The binder, a nanobody, covers a largely helical patch of a multidrug transporter from Bacillota, where aromatic and aliphatic side chains lie beside a loop rich in charged residues. All structures and outcomes here are computed, and none has been checked by experiment.

Target: MAEYEFKEKDWKLFRAKIGGWQEAYMEKLLEEYKEILSEDIPASKRFWKLEKKIREDQKNPGVLIDDMRRSTMLVNLYSLIGWQVISLEDLSDFSEDLQKKVAWFTGR

Starting binder: QVQLVESGGGSVQAGGSLRLSCAASGVTGELKLMGWFRQAPGKQREFVAAINVSSGSSYYADSVKGRFTITRDNAKNTMYLQMDSLKPEDTAVYYCNAAIIDRSGTLYFYWGQGTQVTVSS

Folding the sequences together gives this model.
């Protein structure tokens, strides 16, 4: 695969959008947590099920991106698509080259 | 001189299993992502699976989800692809891939030479 040519406009757009994408995704997770808390099982089992779920969700880029640099933008976008935090339509304002590379790499 | 060396390819009957390995050497930058792509004759190379090095999270193409598992040995810069419930449609050359940020901060993608997987019915 040919090297992606970094564009500052894509980086600025990523920085502007990532907060909203993560907020929308975490709203979905909060609904899942409510369902766990409503299960008809003992309180201790609901507590530890929720703790495990939150711990696992921290691996999801819709919850946490711990390496947010210009050089990591493309890899982070791959993960966001791969985990279905966003879709290719969410990238419509990005450069066409970036959209094509993300689509190809993620099989979308 | 980054080098990716695949191994573990071979022939198997449908329903069988194979485990591919990819060893990365000569990495002097930041290894961020490792993954697998495949290419069947007459088709474009397509994504199979990837694992994020720092978070350990992995993701898969829909066609292999639930059947393939990607893992990584952090200590050895070695990645594995466990392929279960193999189908003739999985027949392809499988390529290891790595995304590395060099000292200048530039992201590069590196590819192995490929290992053949053949699944007969």
């Amino acid at each position: 695969m040919a090297e992606y040519e970094f564009k500052e406009k894509d980086w600025k757009l990523f920085r502007a959008k990532i907060g909203g994408w993560q907020e929308a995704y975490m709203e979905k997770l909060l609904e899942e947590y409510k369902e766990i808390l409503s299960e008809d099982i003992p309180a201790s089992k609901r507590f530890w099920k929720l703790e495990k779920k939150i711990r696992e969700d921290q691996k999801n880029p819709g919850v946490l991106i711990d390496d947010m640099r210009r050089s990591t933008m493309l890899v982070n976008l791959y993960s966001l698509i791969g985990w279905q935090v966003i879709s290719l339509e969410d990238l419509s304002d990005f450069s066409e080259d970036l959209q094509k590379k993300v689509a190809w790499f993620t099989g979308r | 001189q980054v080098q990716l060396v695949e191994s573990g390819g071979g022939s198997v009957q449908a329903g069988g299993s194979l485990r591919l390995s990819c060893a990365a050497s000569g990495v002097t930058g930041e290894l961020k992502l490792m993954g697998w792509f495949r290419q069947a004759p007459g088709k474009q190379r397509e994504f199979v699976a990837a694992i994020n090095v720092s978070s350990g999270s992995s993701y898969y193409a829909d066609s292999v989800k639930g059947r393939f598992t990607i893992t990584r040995d952090n200590a050895k810069n070695t990645m594995y692809l466990q392929m279960d419930s193999l189908k003739p449609e999985d027949t392809a050359v499988y390529y290891c891939n790595a995304a590395i940020i060099d000292r200048s901060g530039t992201l590069y993608f590196y590819w192995g030479q490929g290992t053949q997987v053949t699944v007969s019915s």

Numbering is sequential along each chain, with no antibody scheme. At the outset, the binder's L33, F37, F47, F109 and W111 gather around the target's W104 and F105, while its E30 and K32 form salt bridges with the target's R69 and D67. Each design changes the best binder so far, called the incumbent, and is compared with it.

The first design makes L31I in CDR1, where the leucine has no lasting contact with the target. It comes out behind in the prediction. Isoleucine makes no stable contact either, so the interface offers no explanation.

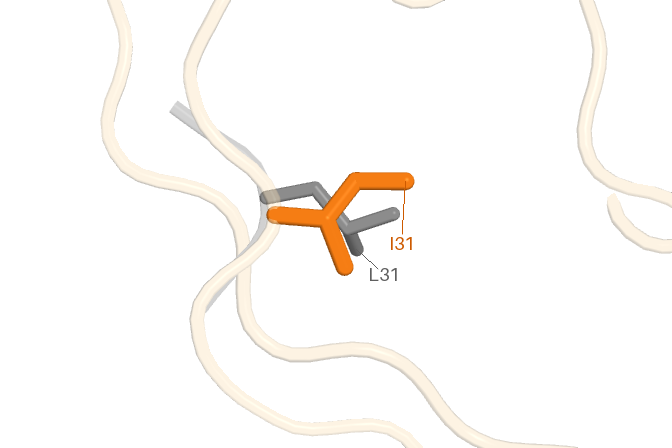
L31I, with no target residue near enough to draw; close-ups show old side chains in gray, new ones in orange and target residues in blue. Dashes in these pictures mark polar contacts in a single prediction; the description keeps to bonds found in a majority of the models.

Next come L33R, N97S and I101N together. L33 rests on the target's V75 and F105, N97 grazes F105, and I101 lies against the target's S71. Predicted affinity falls sharply, and no reliable binding pose emerges. Burying arginine among nonpolar residues could be costly, but its share of the loss is unknown.

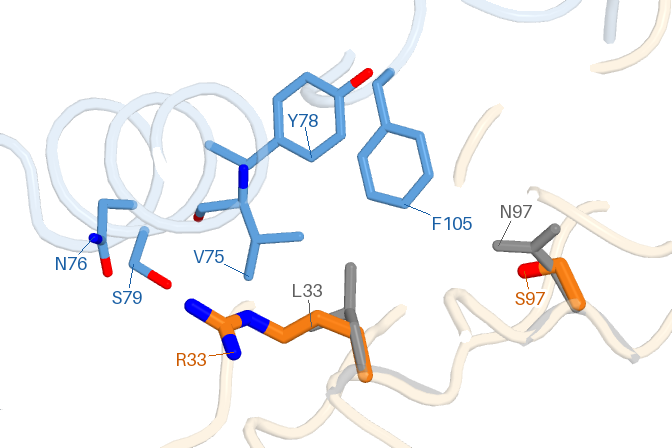
L33R and N97S, overlaid on the incumbent's pose, with the target's V75, Y78 and F105.

L33I alone alters the same leucine that sits on the target's V75 and F105. It is predicted to be strongly deleterious. Isoleucine keeps both partners and adds the target's Y78, so lost contact is not the cause. Its branch near the backbone may fit poorly, suggesting that shape matters here as well as hydrophobicity.

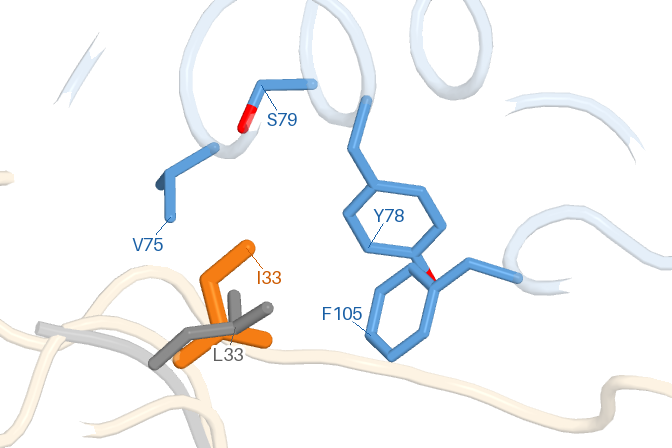
L33I beside the target's V75, Y78, S79 and F105.

In CDR2, N52Y replaces an asparagine that only brushes the target's V75 and S79. The change is predicted to impair binding. Tyrosine leans on V75 and hydrogen-bonds to the target's N76, yet these gains may not repay the cost of accommodating a rigid ring.

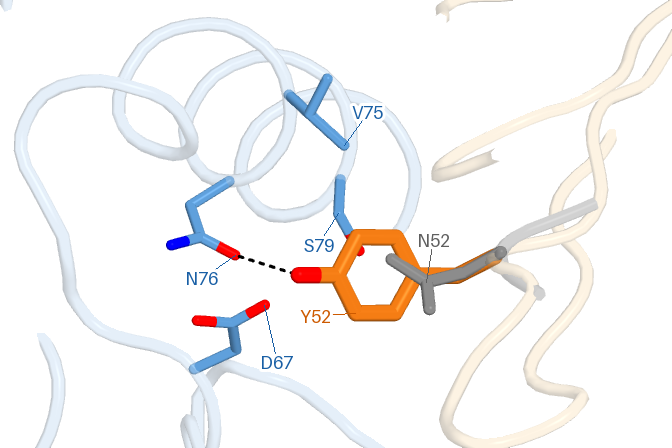
N52Y near the target's D67, V75, N76 and S79.

G105D puts a carboxylate in CDR3, where glycine scarcely reaches the target's S71. Predicted affinity rises, and this design becomes the incumbent. Aspartate forms a salt bridge with the target's R69 and a hydrogen bond with S71. The likely benefit is a short acidic side chain satisfying two neighboring polar groups at once.

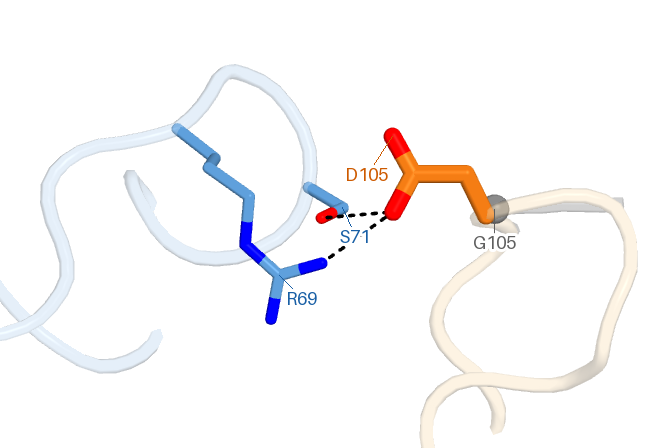
G105D with the target's R69 and S71.

The following design combines K32Q, D105H and L107S. K32 pairs with the target's D67, though it also lies near the like-charged R69; D105 engages R69 and S71; and L107 covers the target's L74 and V75. The design comes out far behind in the prediction. The pose moves: Q32 rests on V75, H105 on S71, and S107 makes a backbone hydrogen bond with the target's Y4. The binder's F37 also leaves the target's W104 and F105. Giving up both salt bridges and a hydrophobic contact plausibly explains the loss.

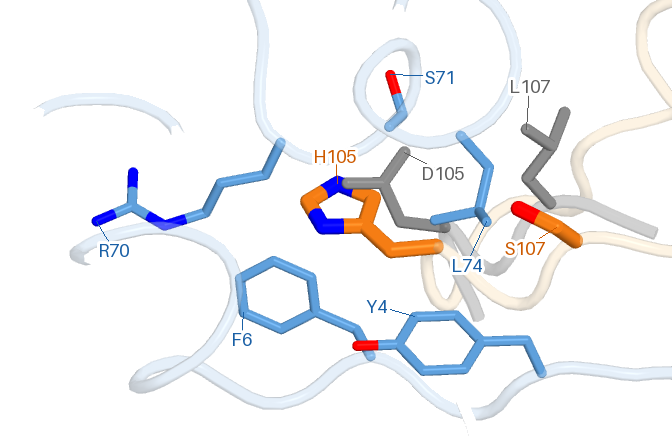
L107S and D105H, with the previous binder overlaid on the new pose, near the target's Y4, R70, S71 and L74.

S57G removes a CDR2 serine that, in the incumbent, hydrogen-bonds to the target's W83. This is predicted to be beneficial and is carried forward. Glycine has only glancing contact with the target's K59 and W83. Since a bond is lost, the gain may come from relieved crowding or greater backbone freedom.

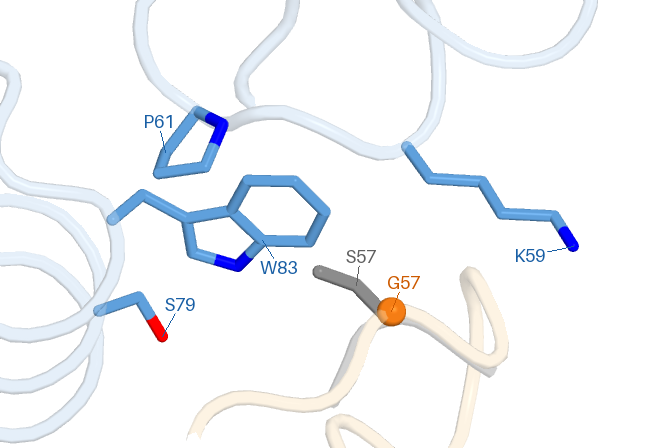
S57G beside the target's K59, P61, S79 and W83.

N52M, S55L and S58A change three polar CDR2 residues that lightly touch the target's S79, K59 and W83, respectively. The design comes out ahead in the prediction, and all three changes join the incumbent. M52 settles on the target's V75 and S79, L55 reaches its L64 and D66, and A58 remains at the fringe of W83. Added nonpolar packing is a likely reason, with flexible methionine perhaps fitting where tyrosine did not, though no change can be credited individually.

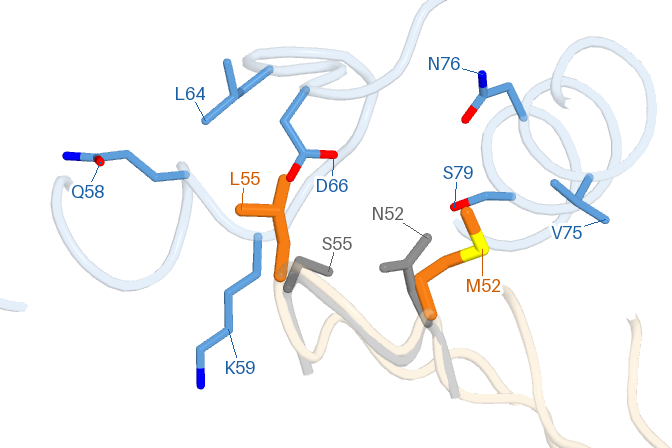
S55L and N52M among the target's L64, D66, V75 and S79.

M52W, I101Q and Y108M follow. M52 contacts the target's V75 and S79, I101 its S71, and Y108 nothing consistently. Together they are predicted to impair binding severely. W52 lies instead on the target's P61 and I65, Q101 meets R69 and hydrogen-bonds to S71, and M108 touches the target's N-terminus. Meanwhile the binder's D105 loses its bond to S71, and its L107 leaves the target's L74. The new contacts seem to displace more useful ones.

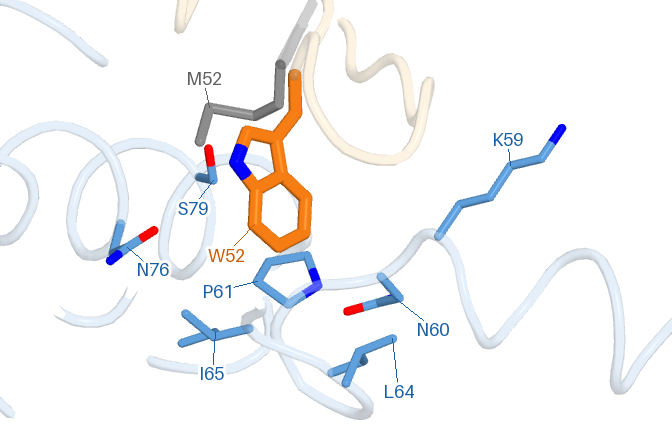
M52W with the target's P61, I65, N76 and S79.

Another design joins L55G, Y59T and L107K. L55 lies on the target's L64 and D66, Y59 spans its Y78, S79, G82 and W83, and L107 covers its L74 and V75. Predicted affinity drops steeply, with no dependable pose to inspect. Shrinking two packing residues and putting a charge on a third probably strips away too much nonpolar contact.

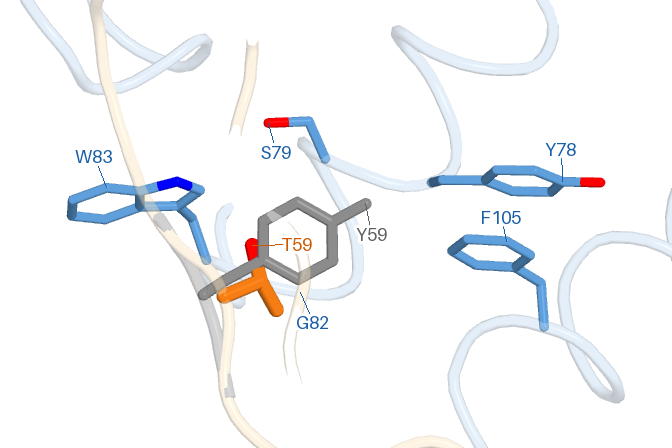
Y59T, overlaid on the incumbent's pose, with the target's Y78, S79, G82 and W83.

A58W enlarges an alanine that just reaches the target's W83. The prediction puts it behind the incumbent. Tryptophan rests against the target's K59, its backbone hydrogen-bonds to W83, and CDR3 picks up the target's E3 and Y4. These added contacts do not account for the decline.

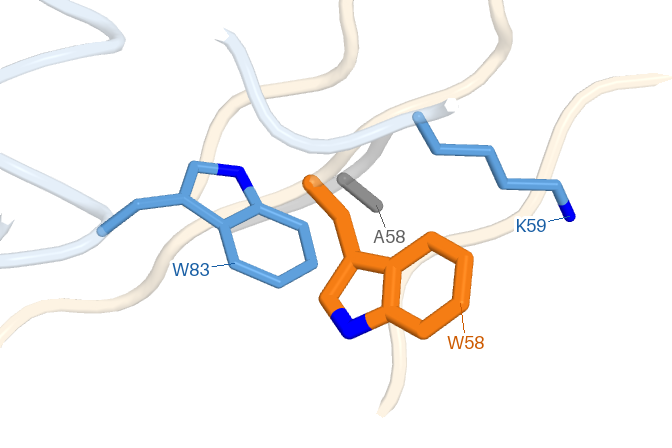
A58W next to the target's K59 and W83.

M52L, L55Y and Y59F all keep hydrophobic character in CDR2. The old residues cover the target's V75 and S79, its L64 and D66, and its helix from Y78 to W83, respectively. The combination is predicted to be deleterious. L52 trades V75 for Y78, Y55 moves to the target's P61 and I65 and hydrogen-bonds to N76, and F59 keeps only G82 and W83. The binder's L33 also loses V75, and its S54 no longer bonds to D66. The loop appears to need particular shapes to hold its place.

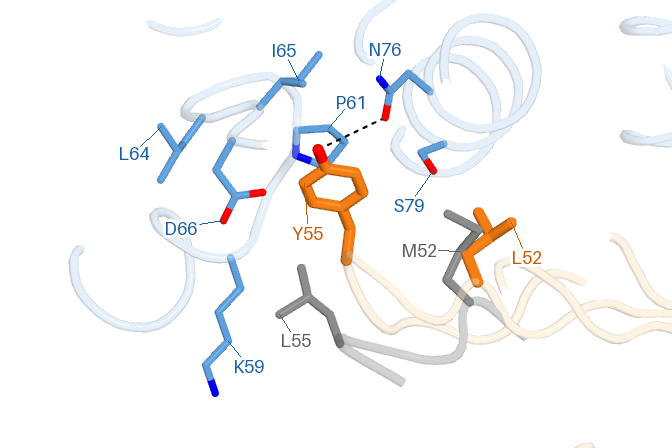
L55Y and M52L, with the previous binder overlaid on the new pose, near the target's P61, I65, N76 and S79.

The next changes are L55S, G57A and Y108V. L55 touches the target's L64 and D66, G57 skims its K59 and W83, and Y108 has no regular partner. Predicted affinity falls. S55 contacts K59 instead, A57 presses on K59 and W83, and V108 meets the target's M1 and E3, while the binder's L33 loses the target's F105. Lost leucine packing and renewed crowding at position 57 could both contribute.

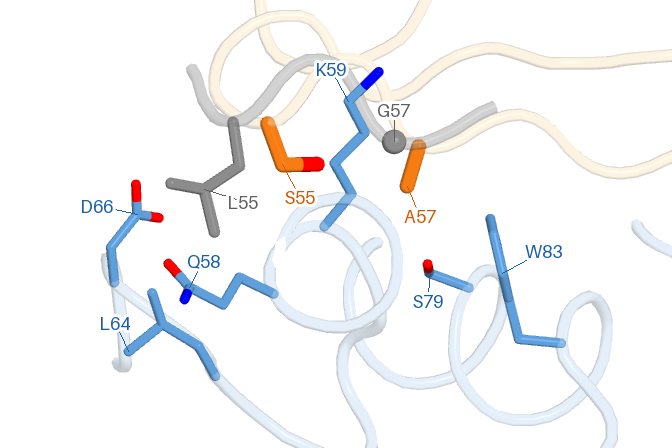
L55S and G57A near the target's K59, L64, D66 and W83.

G57W places the largest side chain where glycine narrowly meets the target's K59 and W83. It comes out far behind in the prediction. Tryptophan spreads across the target's Q58, K59, N60 and L64, and the binder's L55 loses its hold on L64. With the earlier changes at position 57, this suggests that the site is best left without a side chain.

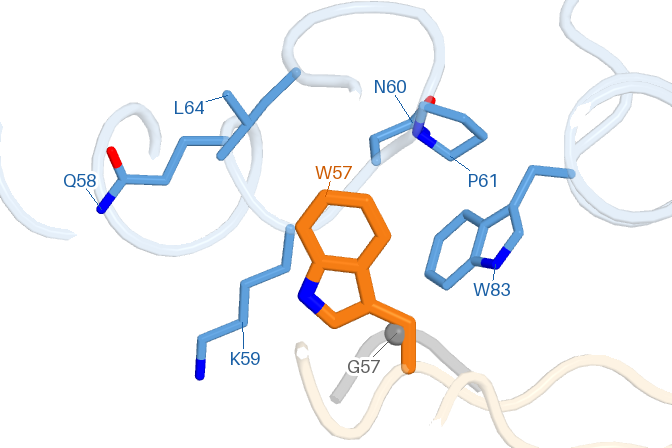
G57W against the target's Q58, K59, N60 and L64.

S54R replaces a serine that hydrogen-bonds to the target's D66. The change is predicted to be roughly neutral, so the incumbent stays. Arginine forms a salt bridge with the same aspartate, while the binder's F109 loses the target's F105. Swapping one polar link for another may yield little once the cost of desolvating and ordering arginine is paid.

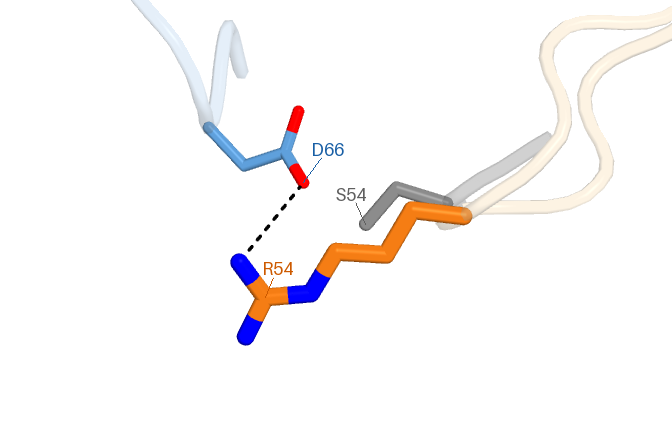
S54R with the target's D66.

K32Q, G57K and I101R then rearrange the binder's positive charges. K32 pairs with the target's D67, G57 lies close to its K59 and W83, and I101 rests on its S71. The design is predicted to impair binding greatly, and no trustworthy pose is found. Possible causes include the lost salt bridge and new positive charges near the target's K59 and R69.

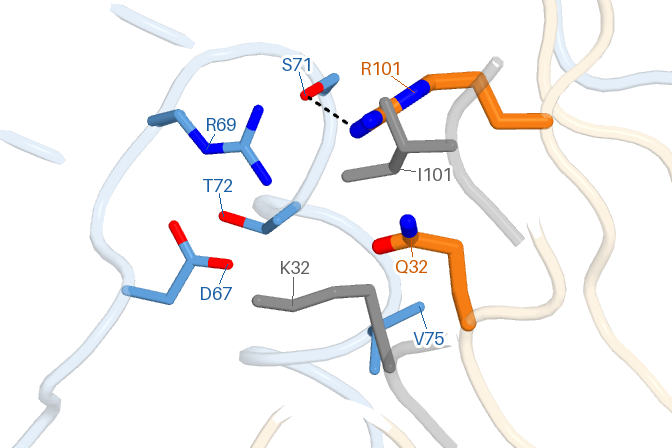
I101R and K32Q near the target's D67, R69, S71 and V75.

The best design overall carries G105D, S57G, N52M, S55L and S58A. It comes out far ahead of the starting binder in the prediction, and its interface is modelled with confidence.

Final binder: QVQLVESGGGSVQAGGSLRLSCAASGVTGELKLMGWFRQAPGKQREFVAAIMVSLGGAYYADSVKGRFTITRDNAKNTMYLQMDSLKPEDTAVYYCNAAIIDRSDTLYFYWGQGTQVTVSS

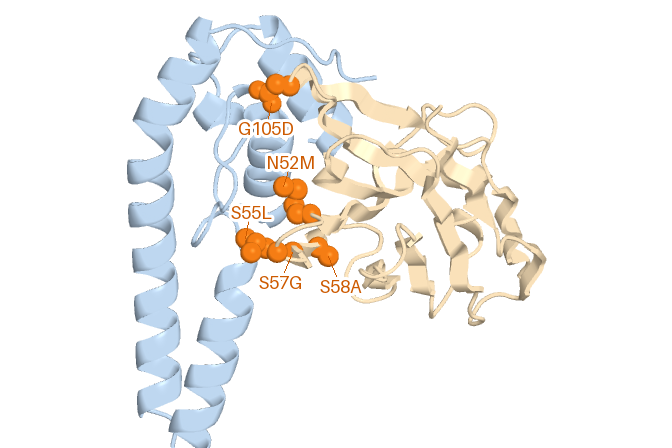
The final complex, with the target in pale blue, the binder in pale orange and side chains that differ from the start as orange spheres.

The predictions favor a binder with well-fitted nonpolar side chains on this target's helices. Binder L33 sits on the target's V75 and F105, and even isoleucine substitutes poorly. Binder F37, F47, F109 and W111, never varied here, surround the target's W104 and F105. Binder Y59 covers the helix from Y78 to W83, I101 rests on S71, and L107 covers L74 and V75, although these were changed only in combinations. In CDR2, the favored set is flexible M52, aliphatic L55, glycine at 57 and small A58.

Along the target's charged loop, the predictions favor complementary partners: binder D105 for R69 and S71, E30 for R69, K32 for D67, and a hydrogen-bond donor at 54 for D66. They disfavor large aromatics at binder positions 52, 57 and 58, and combinations that turn packing residues polar or remove the salt bridges. Extra contacts alone, including those with the target's N-terminus, are no guide to better predicted binding.